The target is a RidA family protein from Actinomycetes.

Target sequence: MSTWKAFRPDGIPHPFALTLSNEETMFVSGLGGHDDEGNISESPLEQARQALRKMQAHLEREGFSLDEIVWFHPYTTDISYAFEMDEALREAFGDNPPACGSMLAGVQLADPRMKIEFEAVAVKGATRVRVK

Starting nanobody, numbered sequentially along the chain: EVQLVESGGGLVQPGGSLTLSCAASGFTFNIILWAWYRQAPGKKRELVAGIVDDGRARYMDSVKGRFTISRDNAKNSVYLQMNSLRAEDTAVYYCAAYSPSGGVLSGGSRYWGQGTLVTVSS

The predicted pose of the binder on its target:
Amino acid sequence: MSTWKAFRPDGIPHPFALTLSNEETMFVSGLGGHDDEGNISESPLEQARQALRKMQAHLEREGFSLDEIVWFHPYTTDISYAFEMDEALREAFGDNPPACGSMLAGVQLADPRMKIEFEAVAVKGATRVRVK
Amino acid sequence: EVQLVESGGGLVQPGGSLTLSCAASGFTFNIILWAWYRQAPGKKRELVAGIVDDGRARYMDSVKGRFTISRDNAKNSVYLQMNSLRAEDTAVYYCAAYSPSGGVLSGGSRYWGQGTLVTVSS
């Protein structure tokens, strides 16, 4: 029987958890570009950067890292924001970005100011090896 | 064999114009997204402009009104018209193409050209 730790900051409605993890696996609910005060940049690049900074902080809180992400699902309201999303991903992951998952474009996100949202699954000790 | 070949770079005076071209070969299906990136010495590569298959274009703020991206789907080509060039536009310019194969854009479905140098100098 595995025990899963749910992280729900105040004000998150049941049944959602922002993250759910055990010693081996961590799920991160979709993260947008909002800061701690709920402000969000108009720039899709800055939204992607902020979402990835928050992703890293949540992973590190539970003892995981960005390098341990094994499944990654980007969402965007417009396919043309994929250019900025890619730039932010290269900054965060270097030459070895997550390669398993799907990108969905043309969706409406929950906050109408959002242009980009990321969700991920990380596995403790996972290593992504880029085959040429 | 998939190839992207850039052309049109060179030396130009401030206020001048250049047109960059990039042609793709070896693709078996349509290119969904084209982009131009640039990289100045000692700086990170940055997105300059992008264009979707329906013709919608986006630009970085510093080039809006001066640069125009366009595409010719029949020729599998993308162009960057650069007007009112400034010294800060000096960089190696790269074209990039995204062709659908599923997955994350930064994965294996994006292709790069080898770059063409643009120098803006008195």

All structures and binding outcomes here are computer predictions, not measurements.

## Design 1: Arg58His

Arg58His, in the binder's CDR2, is predicted to be tolerated. The arginine lies against target Ser80 and Tyr81, hydrogen bonds to the Ser80 backbone and forms a salt bridge with Glu84. Histidine instead rests on target Phe83 and Glu84, which may offset the lost polar interactions. The starting sequence remains the best design so far.

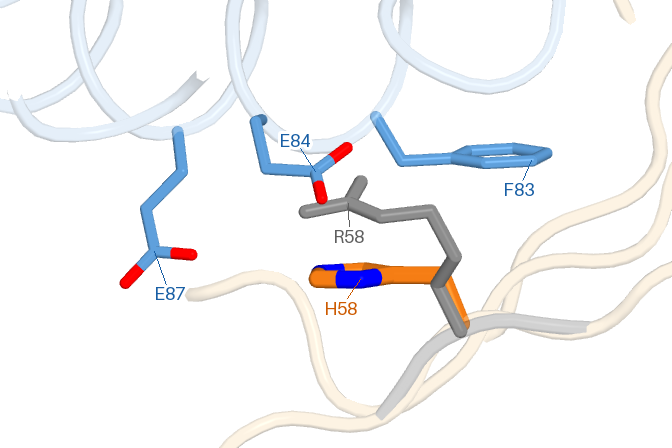
Arg58His near target Phe83, Glu84 and Glu87, with the old binder overlaid on the new pose (old side chain gray, new orange, target residues blue). Each close-up shows one of several predicted models, with close polar atoms joined by dashes; the text counts only contacts that most of the models share.

## Design 2: Val52Trp

With Val52Trp in CDR2, the nanobody is predicted to bind far worse. Valine fits against target Ile79 and Ser80, whereas the variant cannot be placed reliably. The likely reason is too little room for an indole ring.

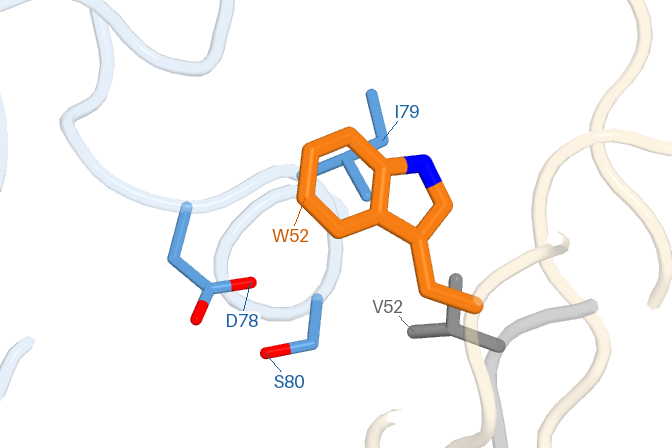
Val52Trp beside target Asp78, Ile79 and Ser80.

## Design 3: Arg58Gln

Arg58Gln is predicted to be damaging, and no dependable binding arrangement emerges. Neutral glutamine cannot keep the salt bridge to target Glu84. Histidine manages without that bridge, though, so glutamine may also lack the packing that a flat guanidinium or imidazole supplies.

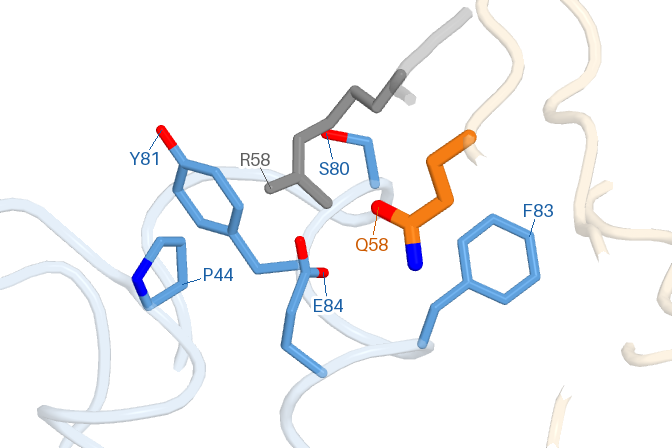
Arg58Gln with target Ser80, Tyr81, Phe83 and Glu84.

## Design 4: Gly107Trp

The CDR3 substitution Gly107Trp is predicted to be advantageous. Glycine has no consistent partner, while tryptophan reaches target Pro74 and Asp86, plausibly burying unused surface. Elsewhere, binder Arg45 gains a backbone hydrogen bond with target Arg90 and binder Arg58 meets target Phe83, although binder Leu33 leaves target Ile79. This becomes the best design so far.

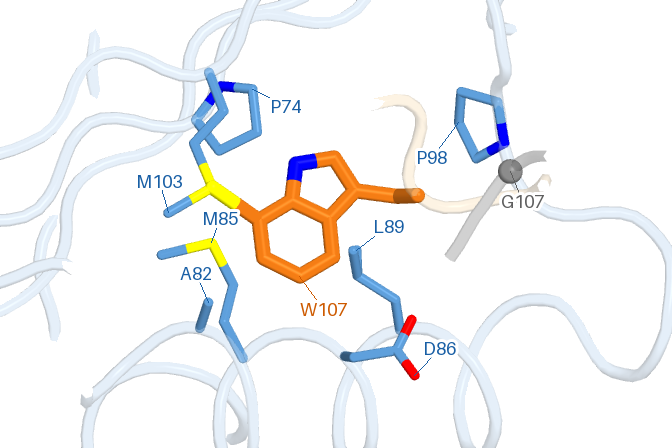
Gly107Trp among target residues including Pro74, Asp86 and Leu89.

## Design 5: Arg56Ile/Val104Lys

Predicted binding is much worse with Arg56Ile/Val104Lys, and the modelled complex is too uncertain to interpret. Isoleucine removes the CDR2 charge that pairs with target Asp78, while lysine adds a long, charged chain where the CDR3 valine touches target Ser102. Either could be responsible, and neither is kept.

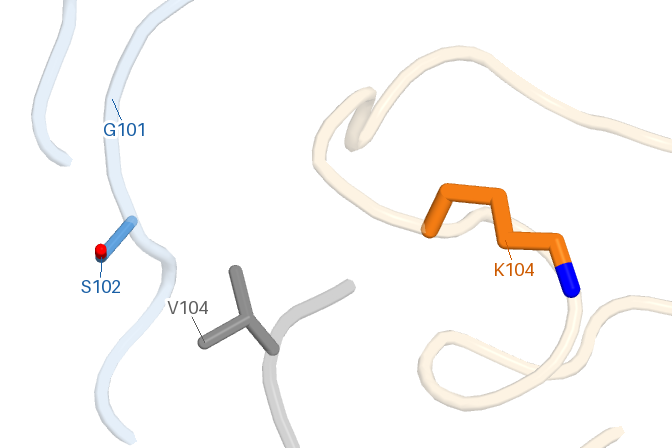
Val104Lys near target Gly101 and Ser102, with the variant overlaid on the earlier design's pose.

## Design 6: Val52Ala/Leu105Trp

The Val52Ala/Leu105Trp design is predicted to bind worse. Alanine only grazes target Ile79, giving up valine's fit against Ile79 and Ser80. In CDR3, tryptophan keeps leucine's contact with target Met103 and adds Pro74 and Leu89. However, the binder shifts, losing its Arg45 hydrogen bond and the packing of its Arg58 against target Phe83 and Glu84. The new contacts apparently do not repay these losses, though the two substitutions cannot be judged separately.

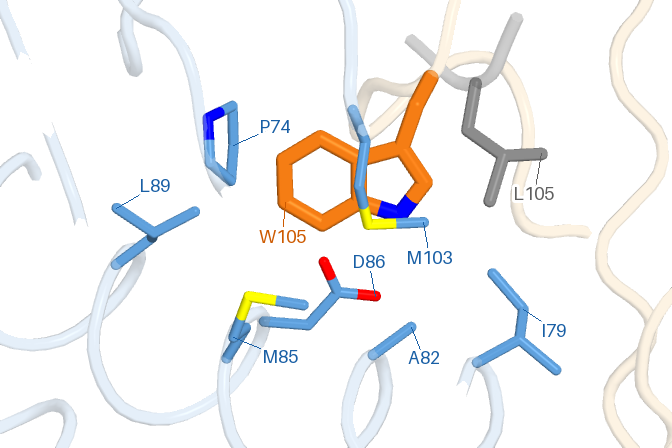
Leu105Trp among target residues including Pro74, Leu89 and Met103.

## Design 7: Leu33Phe/Arg56Lys

Together, Leu33Phe/Arg56Lys are predicted to be advantageous. In CDR1, leucine touches only target Phe83, while the larger phenylalanine spans Ile79 too. Lysine preserves the salt bridge to target Asp78 and also lies against Asp78 and Ser80, and binder Val52 picks up target Phe83. Fuller coverage of this hydrophobic patch, with the charge pair intact, may explain the gain. Both substitutions carry forward, with neither credited alone.

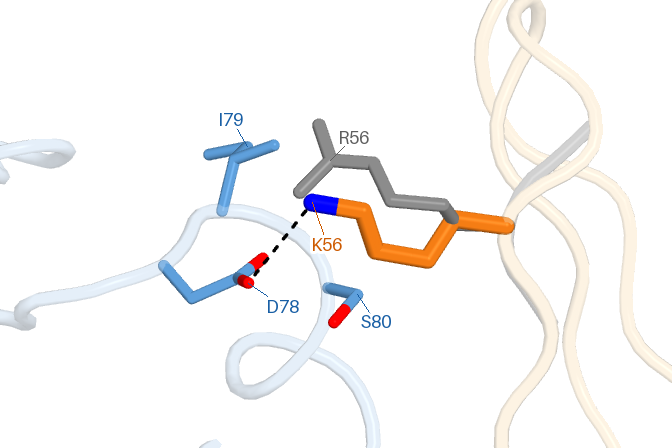
Arg56Lys beside target Asp78, Ile79 and Ser80.

## Design 8: Trp34Met

With Trp34Met in CDR1, the nanobody is predicted to bind better. Both residues merely brush target Phe83, so direct contact does not explain it. Binder Gly103 gains a backbone-to-backbone hydrogen bond with target Met103, while binder Met60 leaves target Leu45. The effect may be indirect, through how the loops settle. Met34 joins the best design so far.

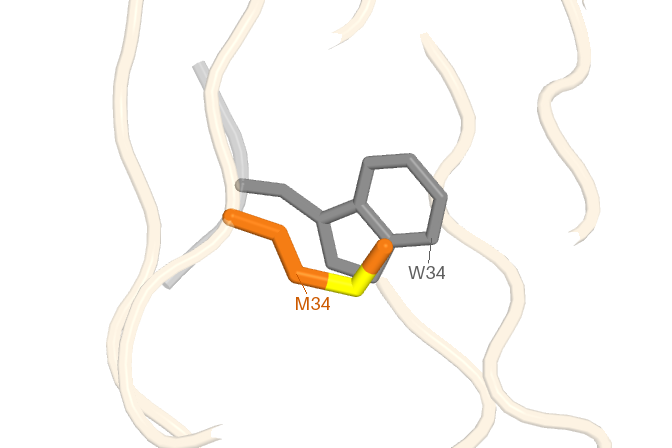
Trp34Met, with no target residue close enough to be drawn.

## Design 9: Arg58Tyr

Arg58Tyr is predicted to be damaging. Arginine now lies along target Ser80, Tyr81, Phe83 and Glu84, whereas tyrosine keeps only the last two, without the salt bridge. That resembles the tolerated histidine, but here the binder moves and its Lys56 loses the bridge to target Asp78. The longer aromatic side chain may force this shift, at a cost that new CDR3 contacts do not cover.

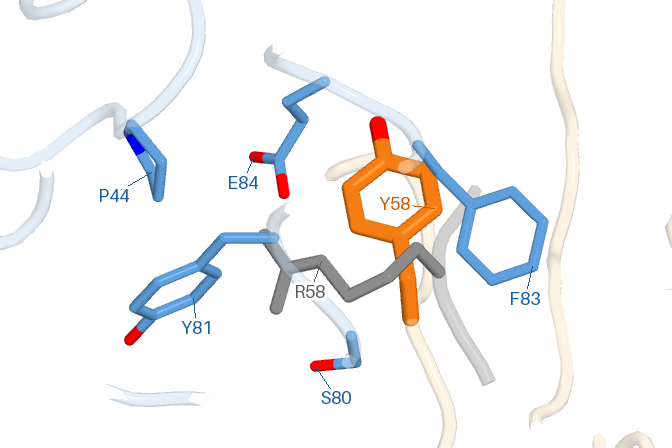
Arg58Tyr with target Ser80, Tyr81, Phe83 and Glu84.

## Design 10: Gly50Lys

Gly50Lys, in CDR2, is predicted to be severely damaging. Glycine sits just within reach of target Phe83, and the lysine variant finds no convincing fit. A long, charged side chain probably intrudes on the space that ring occupies.

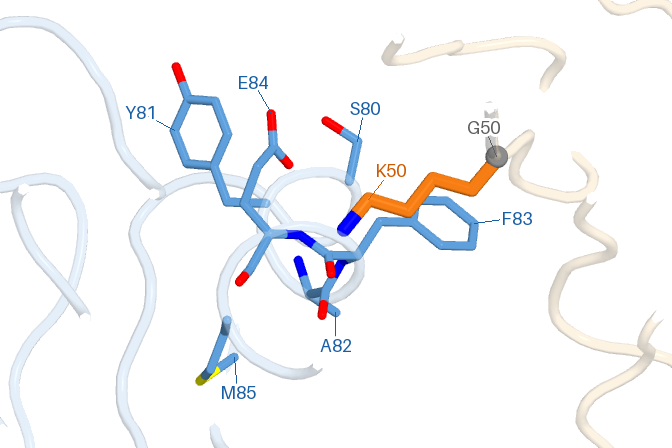
Gly50Lys against target Ser80 through Met85, with the variant overlaid on the earlier design's pose.

## Design 11: Trp107Ile

Trp107Ile leaves predicted binding about unchanged. Tryptophan, by now resting on target Leu89 and Pro97, gives way to an isoleucine against Ala82, Phe83 and Met103, and binder Gly103 loses its backbone hydrogen bond. Different hydrophobic side chains seem able to find useful surface from here. The best design so far keeps Trp107.

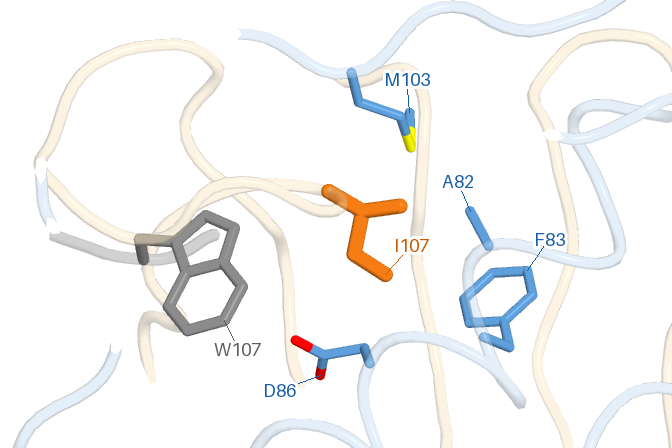
Trp107Ile near target Ala82, Phe83, Asp86 and Met103, with the old binder overlaid on the new pose.

## Design 12: Arg58Gly/Gly103Ser

A nanobody carrying Arg58Gly/Gly103Ser is predicted to bind worse. Gly58 hardly reaches target Ser80, forfeiting arginine's packing and salt bridge, and Ser103 drops the backbone bond to target Met103. Binder Lys56 also loses its bridge to target Asp78, although binder Tyr37 gains a hydrogen bond to target Glu87. Either substitution could contribute to the decline.

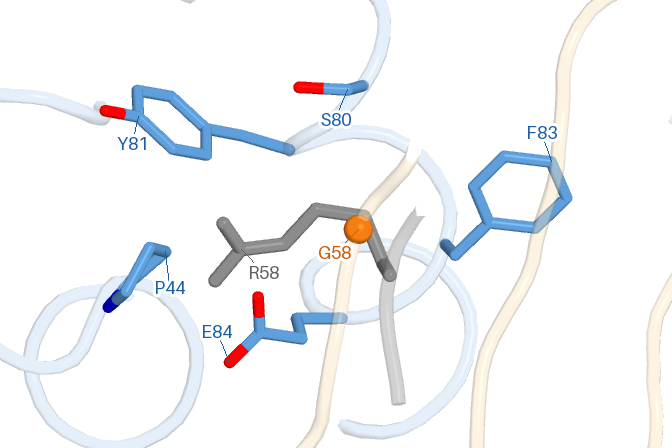
Arg58Gly with target Ser80, Tyr81, Phe83 and Glu84.

## Design 13: Val52Ile/Tyr98Arg

Val52Ile/Tyr98Arg is predicted to be tolerated. Isoleucine keeps target Ser80 and trades Ile79 for Phe83. In CDR3, arginine forms a salt bridge with target Asp86, which tyrosine only skims, but binder Gly103 loses its backbone bond. Gains and losses appear to cancel, and the pair is not carried forward.

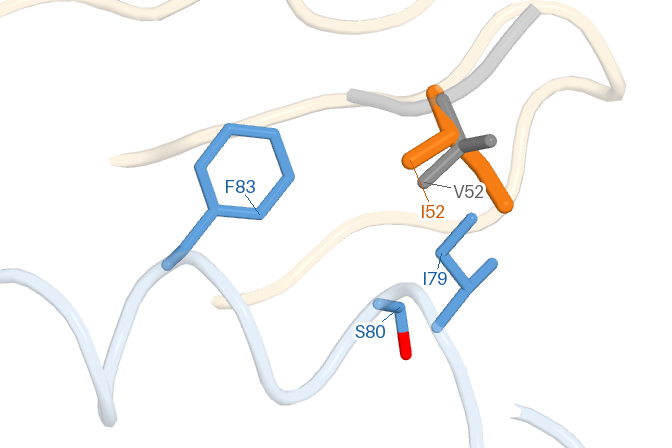
Val52Ile beside target Ile79, Ser80 and Phe83.

## Design 14: Gly50Arg/Gly102Gln

Gly50Arg/Gly102Gln is predicted to be highly damaging, leaving no trustworthy placement on the target. Binder Gly102 normally makes a backbone hydrogen bond with target Ser102, which glutamine might disturb. Crowding of target Phe83 by arginine is the stronger suspect, since Gly50Lys alone behaves similarly.

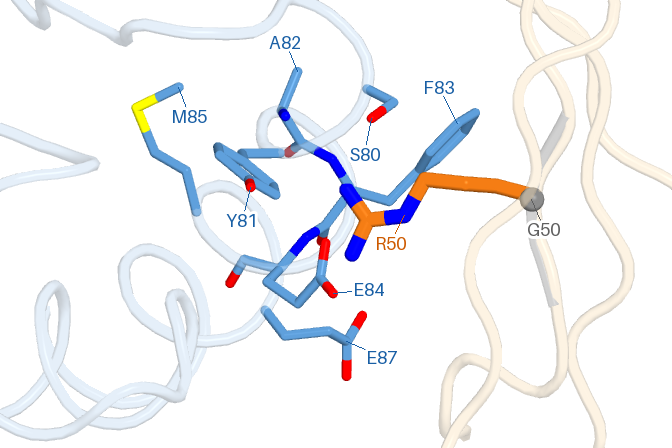
Gly50Arg near target Phe83 and its neighbors, with the variant overlaid on the earlier design's pose.

## Design 15: Gly102Lys

The CDR3 substitution Gly102Lys is predicted to be roughly neutral. The hydrogen bond to target Ser102 disappears, and lysine makes only glancing contact with target Gly101 and Met103. Binder Gly103 loses its backbone bond too, while binder Leu105 gains target Pro74, perhaps in compensation. The best design so far retains glycine.

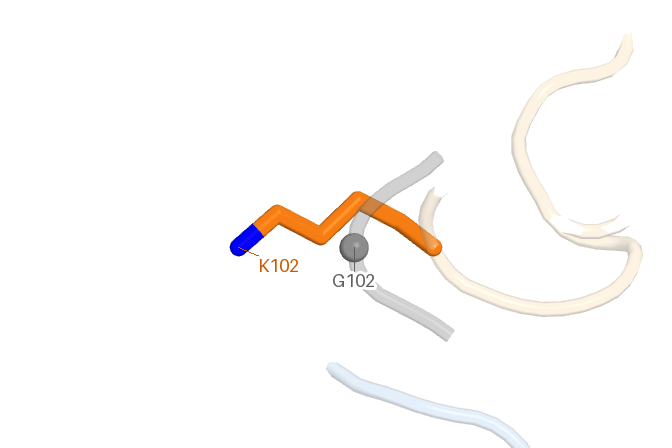
Gly102Lys, with no target residue near enough to be shown.

## Design 16: Ile51Tyr/Arg110Lys

With Ile51Tyr/Arg110Lys, the nanobody is predicted to bind far worse. Either residue at CDR2 position 51 scarcely meets target Phe83. In CDR3, lysine keeps the salt bridge to target Asp86 but sits near the like-charged target Arg90. Binder Leu47 leaves target Glu87, and binder Trp107 gains target Asp86. These modest changes do not explain so large a drop; tyrosine might disturb the nanobody's own packing.

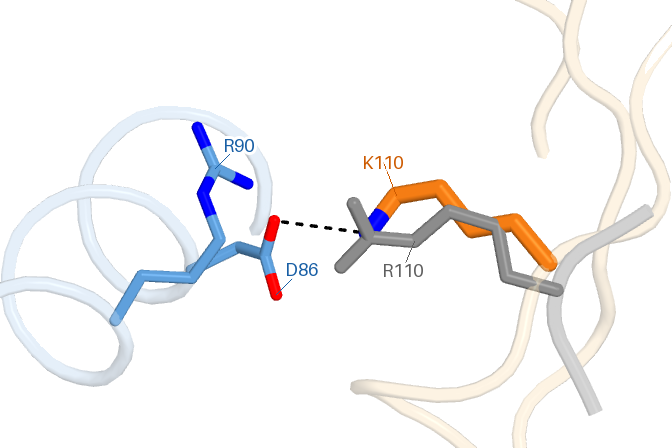
Arg110Lys with target Asp86 and Arg90.

## The best design and what the target favors

Design 8 is the best overall, carrying Leu33Phe/Trp34Met/Arg56Lys/Gly107Trp. It is predicted to bind far better than the start, with moderate confidence in the modelled interface.

Final sequence: EVQLVESGGGLVQPGGSLTLSCAASGFTFNIIFMAWYRQAPGKKRELVAGIVDDGKARYMDSVKGRFTISRDNAKNSVYLQMNSLRAEDTAVYYCAAYSPSGGVLSWGSRYWGQGTLVTVSS

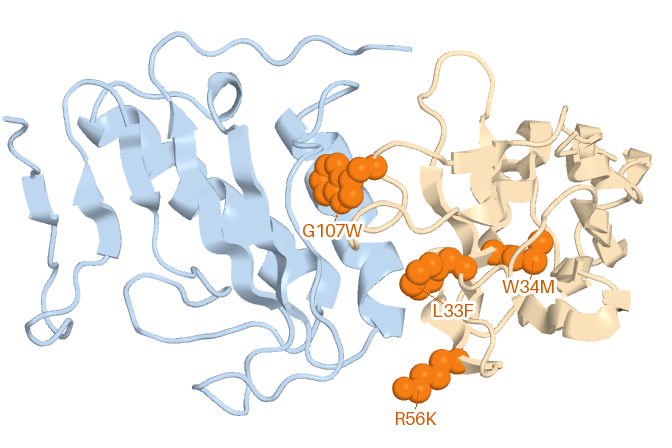
The final complex, with the target pale blue, the binder pale orange and side chains that differ from the start as orange spheres.

The predictions favor a hydrophobic cradle around the target's helical Ile79 and Phe83, built from binder Phe33, Ala35, Leu47 and Val52. Position 52 appears to suit a medium, branched side chain, and position 50 is best left as glycine. Methionine is preferred over tryptophan at 34, probably indirectly.

Around that center, they favor positive charges facing the target's acids: binder Lys56 with Asp78, Arg58 with Glu84 and Arg110 with Asp86. Histidine is the only tolerated replacement seen at 58. In CDR3, binder Leu105 covers target Ala82 and Met103, and position 107 does well with a substantial hydrophobe, either tryptophan or isoleucine. Binder Gly102, Gly103 and Val104 follow the target loop from Gly101 to Met103, although the backbone hydrogen bonds there seem replaceable.

The predictions argue against long, charged side chains at binder position 50, tryptophan at 52, and glutamine or tyrosine at 58. They also disfavor Arg56Ile/Val104Lys, Val52Ala/Leu105Trp, Arg58Gly/Gly103Ser and Ile51Tyr/Arg110Lys, each judged only as a pair.